The target is a nuclease from Sphingomonadales, possibly a single domain of it.

Target sequence: MRYNAATEDWQPSSQRFSLCSDRSSDACVIDGDTIIIGKRKIRLTGYNAPELAGECPAETALARKSRDALLQWLNQGAFEMSGGDEAAYDQYGRELREIRRGNVLLADRMIDADLAQGSGWGFVRGGWCE

Starting nanobody (each chain numbered sequentially): QVQLVESGGGLVQAGGSLRLSCAASRSISDFIDIGWYRQAPGKQRELVADILINGAINYADSVKGRFTIARDNAKNTAYLQMNSLKPEDTAVYYCNAEDRERPGRQLWGQGTQVTVSS

All structures and binding outcomes here are computed predictions, with no experimental measurement behind them.

## Trial 1: I53W

The binder's Ile53, in CDR2, rested against the target's Cys20 and made a backbone hydrogen bond to Arg23. Swapping it for tryptophan was predicted to weaken binding greatly. The variant could not be placed on the target with confidence, so contacts offered no explanation, though the indole may have been too bulky.

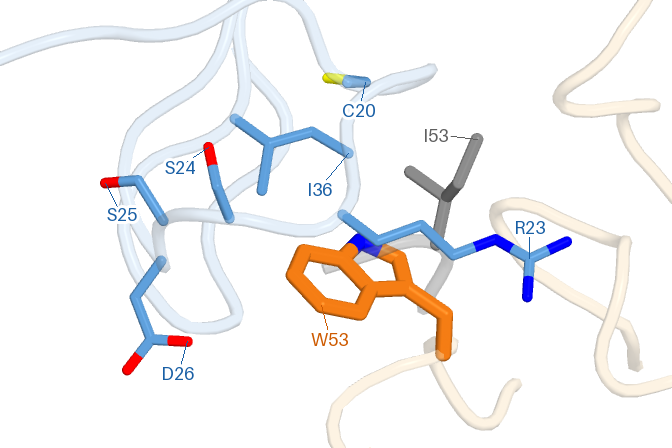
I53W near the target's Cys20, Arg23 and Ile36, with the old side chain gray, the new one orange and target residues blue. These views use one predicted model apiece and draw its polar contacts as dashes; only those that persist from model to model count as bonds in the text.

## Trial 2: R102I

In CDR3, the binder's Arg102 lay against the target's Ala53. Isoleucine here was predicted to weaken binding. It only grazed Ala53, although the binder's Leu52 gained contact with the target's Lys41. A short, branched side chain probably could not match arginine's reach.

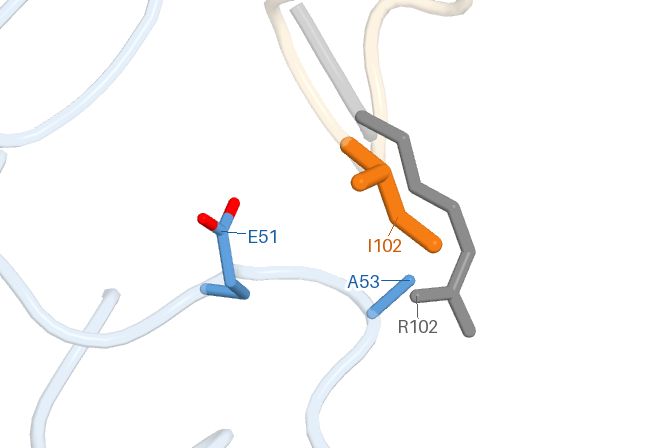
R102I with the target's Glu51 and Ala53.

## Trial 3: S29T

The binder's Ser29, in CDR1, had a backbone hydrogen bond to the target's Arg23. The swap to threonine was predicted to strengthen binding, and this variant became the parent sequence. Thr29 held no consistent target contact, but the binder's framework Arg71 no longer sat close to Arg23. Relief of that repulsion between positive charges may explain the gain.

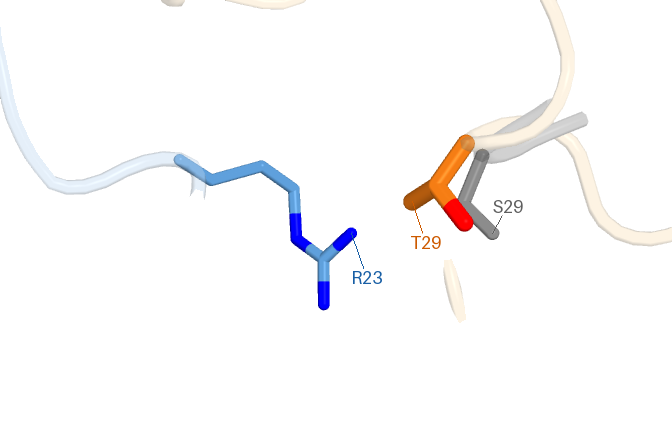
S29T with the target's Arg23.

## Trial 4: N54S

The binder's Asn54, in CDR2, hydrogen-bonded to the backbone of the target's Asp26 and Gly38. With serine in its place, predicted binding weakened. Ser54 merely brushed the target's Ser21, Ser24, Ile36 and Gly38, and the binder's Ile53 lost contact with Cys20. Serine was probably too short to bridge the backbone groups.

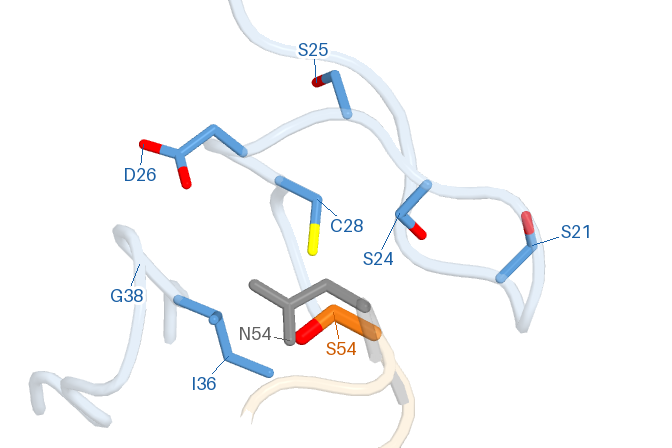
N54S with the target's Ser21, Ser24, Asp26, Ile36 and Gly38.

## Trial 5: N54H

Histidine was next to replace the binder's Asn54, the link to the target's Asp26 and Gly38 backbone. This swap was also predicted to weaken binding. His54 leaned on the target's Asp26, Cys28 and Ile36 and bonded to Gly38, but the Asp26 hydrogen bond vanished and the binder's Arg71 returned toward Arg23. Extra packing apparently could not replace the amide's geometry.

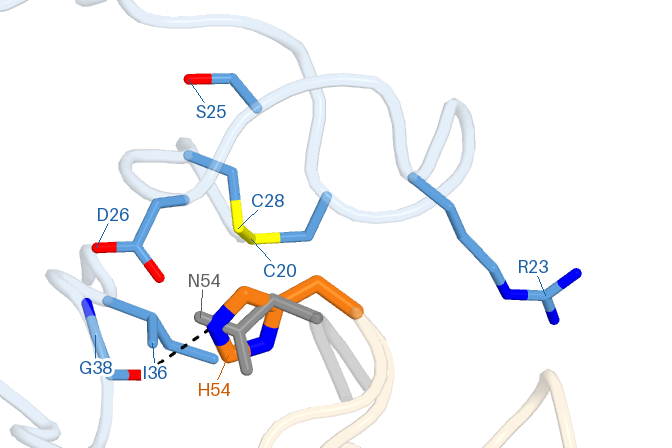
N54H with the target's Asp26, Cys28, Ile36 and Gly38.

## Trial 6: P103Y

The binder's Pro103, in CDR3, sat against the target's Thr34. Exchanging it for tyrosine was predicted to weaken binding. The larger ring found no lasting partner. Proline restricts its own backbone, so it may have helped shape the loop as well as providing contact.

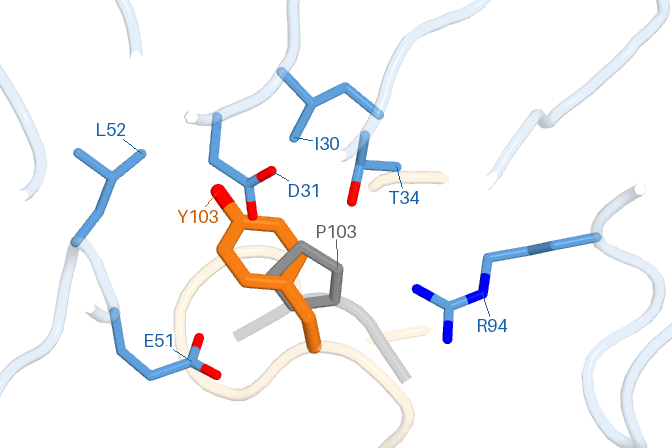
P103Y with the target's Ile30, Thr34 and Arg94.

## Trial 7: N54T

This trial put threonine in place of the binder's Asn54, which bonded to the backbone of the target's Asp26 and Gly38. Predicted binding weakened sharply. Thr54 only skimmed the target's Ser25, Cys28, Ile36 and Gly38. Its hydroxyl probably lacked the reach, like serine's, and its branching may have fitted poorly.

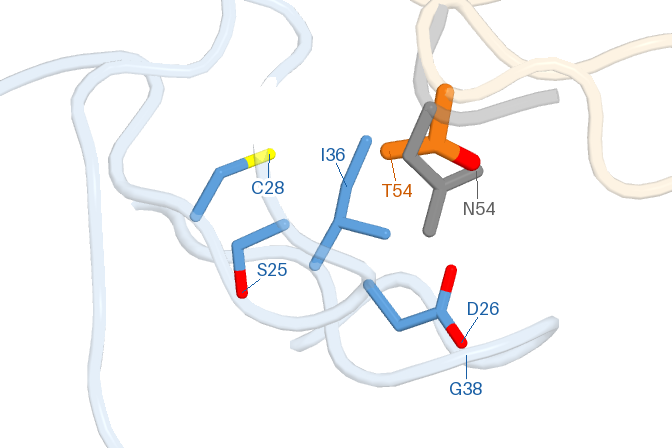
N54T with the target's Ser25, Asp26, Cys28, Ile36 and Gly38.

## Trial 8: G104S

The binder's Gly104, in CDR3, had only glancing contact with the target's Tyr92 and Arg94. Serine was predicted to weaken binding. Ser104 met Tyr92 and hydrogen-bonded to Arg94, while the binder's Ile32 lost contact with the target's Lys41. The local gains may have cost a loop shape that glycine adopts more easily.

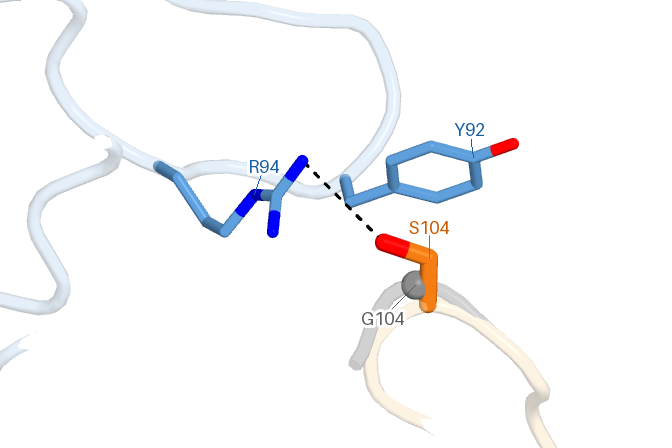
G104S with the target's Tyr92 and Arg94.

## Trial 9: R102H

In the current parent sequence, Arg102 touched the target's Ala53 and hydrogen-bonded to its backbone. A swap to histidine was predicted to weaken binding. His102 kept the touch but lost the bond. The binder's Ile32 also left the target's Lys41, and its Arg71 approached Arg23. As with isoleucine, losing arginine's length and charge was a plausible cause.

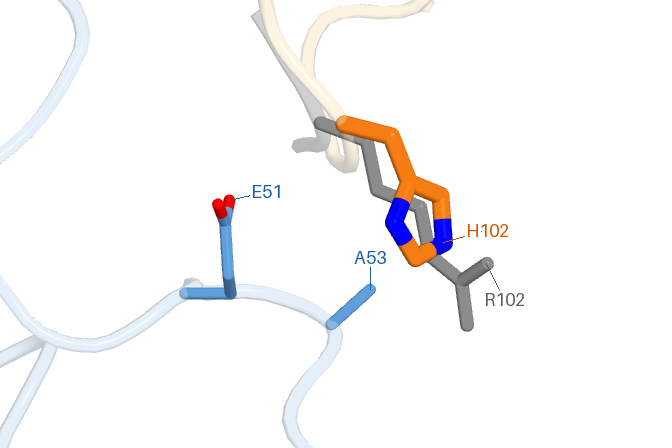
R102H with the target's Glu51 and Ala53.

## Trial 10: N54E

Glutamate replaced the binder's Asn54, whose hydrogen bonds went to the backbone of the target's Asp26 and Gly38. The result was a large weakening of predicted binding, with no reliable bound arrangement. A carboxylate cannot donate hydrogen bonds as an amide does, and nearby Asp26 may have repelled it.

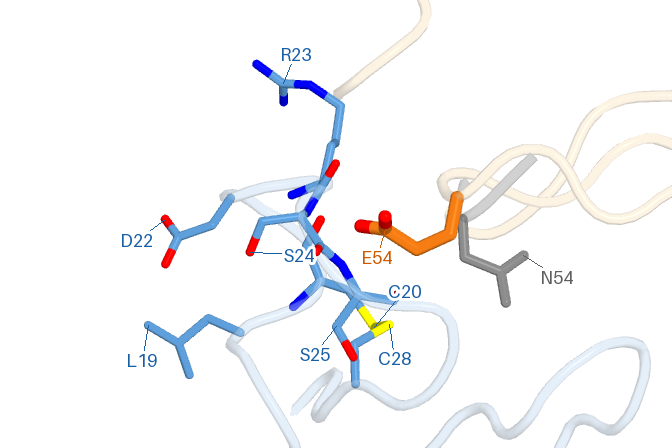
N54E laid onto the parent's pose, with the target's Cys20, Asp22, Ser25 and Cys28.

## Trial 11: G104V

Valine was tried at the binder's Gly104, which lightly touched the target's Tyr92 and Arg94. It was predicted to weaken binding. Val104 made no stable contact, and the binder's Glu101 lost its main-chain hydrogen bond with the target's Ala53. Together with the serine result, this suggested that a side chain here disturbed the fit.

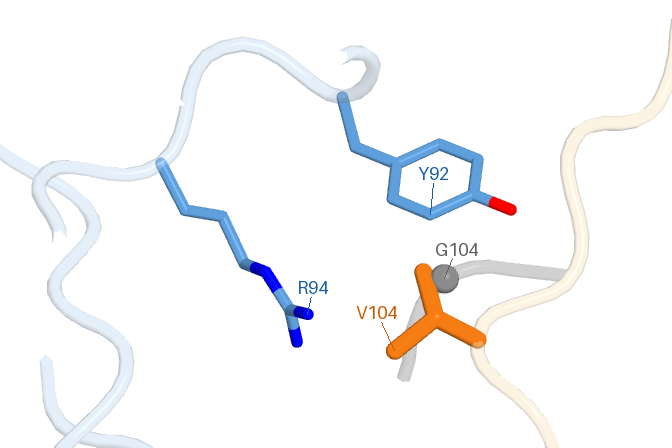
G104V with the target's Tyr92 and Arg94.

## Trial 12: E101A

The binder's Glu101, in CDR3, lay against the target's Leu52 and Ala53 and shared a main-chain hydrogen bond with Ala53. Trimming it to alanine was predicted to strengthen binding, and the new parent sequence carried both S29T and E101A. Ala101 gave up Leu52 but kept the bond and contact with Ala53. The backbone evidently did the useful work, and removing a negative charge near the target's Glu51 may have helped.

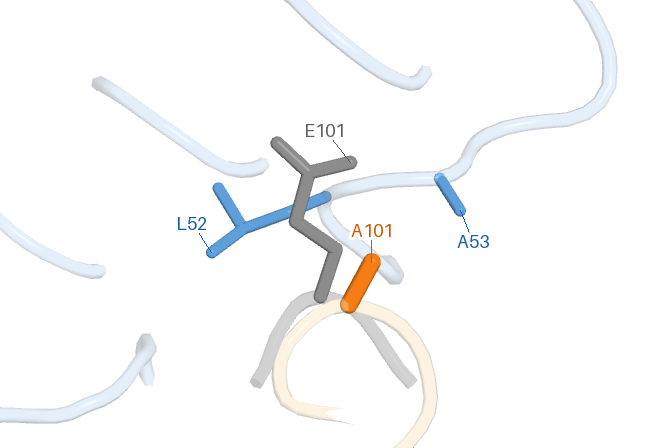
E101A with the target's Leu52 and Ala53.

## Trial 13: R100L

The binder's Arg100, in CDR3, hydrogen-bonded to the backbone of the target's Cys20. With leucine, predicted binding weakened. Leu100 settled against the target's Ile30 without that bond, and the binder's Thr29, Ile32 and Ile53 lost their respective contacts with Asp22, Lys41 and Ser21. Arginine may have steadied this side of the interface.

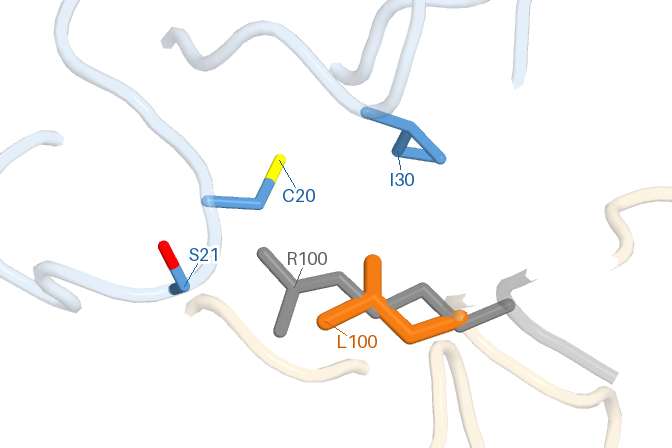
R100L with the target's Cys20, Ser21 and Ile30.

## Trial 14: T29A

The binder's Thr29 now rested on the target's Asp22. Swapping it for alanine was predicted to weaken binding greatly. Ala29 made a backbone hydrogen bond to Arg23, as serine had. The binder's Ile32 and Ile53 lost the target's Lys41 and Ser21, and its framework Asn73 lost a hydrogen bond to Asp22. Threonine's branched side chain probably supported an arrangement that smaller residues did not.

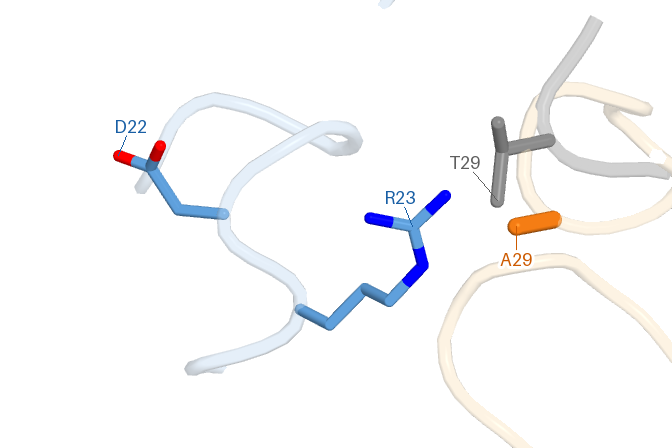
T29A with the target's Asp22 and Arg23.

## Trial 15: R100Y

Tyrosine replaced the binder's Arg100, partner to the target's Cys20 backbone. This swap was predicted to weaken binding. Tyr100 touched the target's Cys20, Ile30 and Leu52 and bonded to the Ser21 and Ile30 backbone. However, the binder's Thr29 shifted from Asp22 to Arg23, Ile53 left Ser21, and Asn73 lost its bond to Asp22. Like leucine, tyrosine seemed to gain local contacts at the expense of the wider fit.

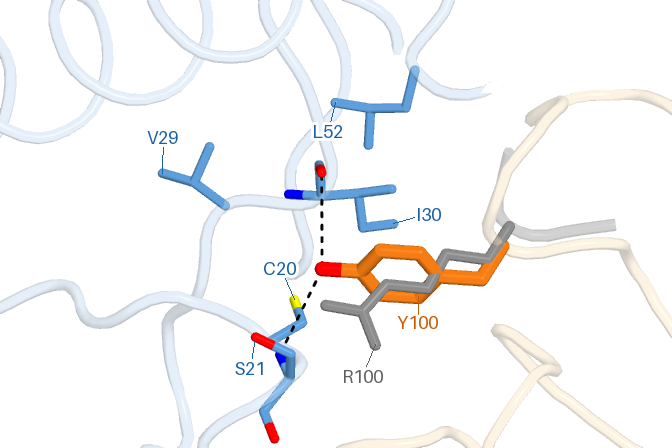
R100Y with the target's Cys20, Ser21, Ile30 and Leu52.

## Trial 16: D33S

The binder's Asp33, in CDR1, formed a salt bridge with the target's Lys41. Predicted binding weakened when serine took its place. Ser33 scarcely reached Lys41, the binder's Thr29, Ile53 and Asn73 lost their contacts with the target's Asp22 or Ser21, and Arg71 again neared Arg23. The charge pair probably helped position the whole binder.

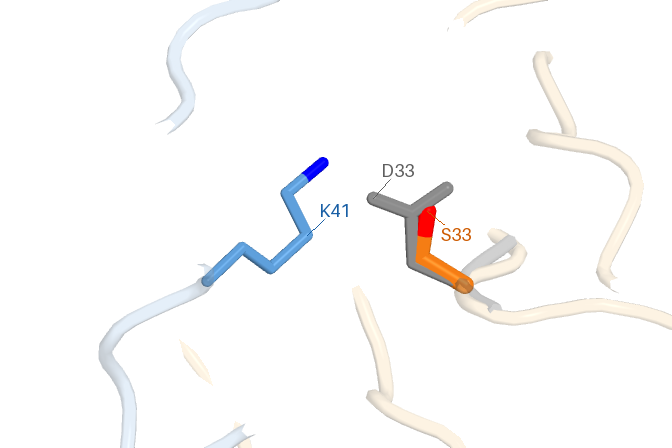
D33S with the target's Lys41.

## The resulting design

The best design combined S29T and E101A. It was predicted to bind far more strongly than the start, with moderate confidence in the modelled interface.

Final sequence: QVQLVESGGGLVQAGGSLRLSCAASRSITDFIDIGWYRQAPGKQRELVADILINGAINYADSVKGRFTIARDNAKNTAYLQMNSLKPEDTAVYYCNAEDRARPGRQLWGQGTQVTVSS

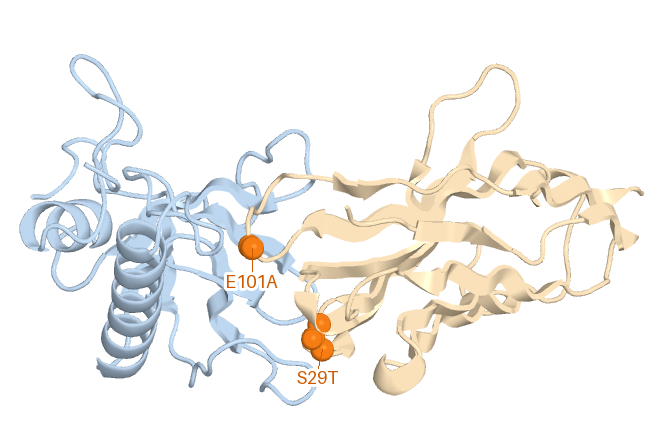
The final complex, with the target pale blue, the binder pale orange and the side chains changed by S29T and E101A as orange spheres.

The predictions favored acidic binder residues, Asp33 and Glu98, facing the target's Lys41, although only Asp33 was tested. In CDR2, they favored Asn54, whose amide bridged the target's Asp26 and Gly38 backbone, and the compact, hydrophobic Ile53 against Cys20 and Ser21. The binder's Ile32, Leu52, Ala56 and Asn58 added untested packing across the target's Ile30, Ile36, Lys39 and Lys41. Threonine was preferred at binder position 29, beside the target's Asp22.

In CDR3, the predictions favored long, positive arginines: Arg100 for the target's Cys20 backbone, and Arg102 for Ala53 and a salt bridge with Glu51. Alanine suited position 101, where the backbone bonded to Ala53, while Pro103 and Gly104 probably preserved the loop's shape.

The predictions argued against a bulky ring at binder position 53 or 103, any of the tested replacements for Asn54, a side chain at 104, and arrangements that brought Arg71 near the target's Arg23. New contacts at a swapped residue were a poor guide when established ones elsewhere were lost.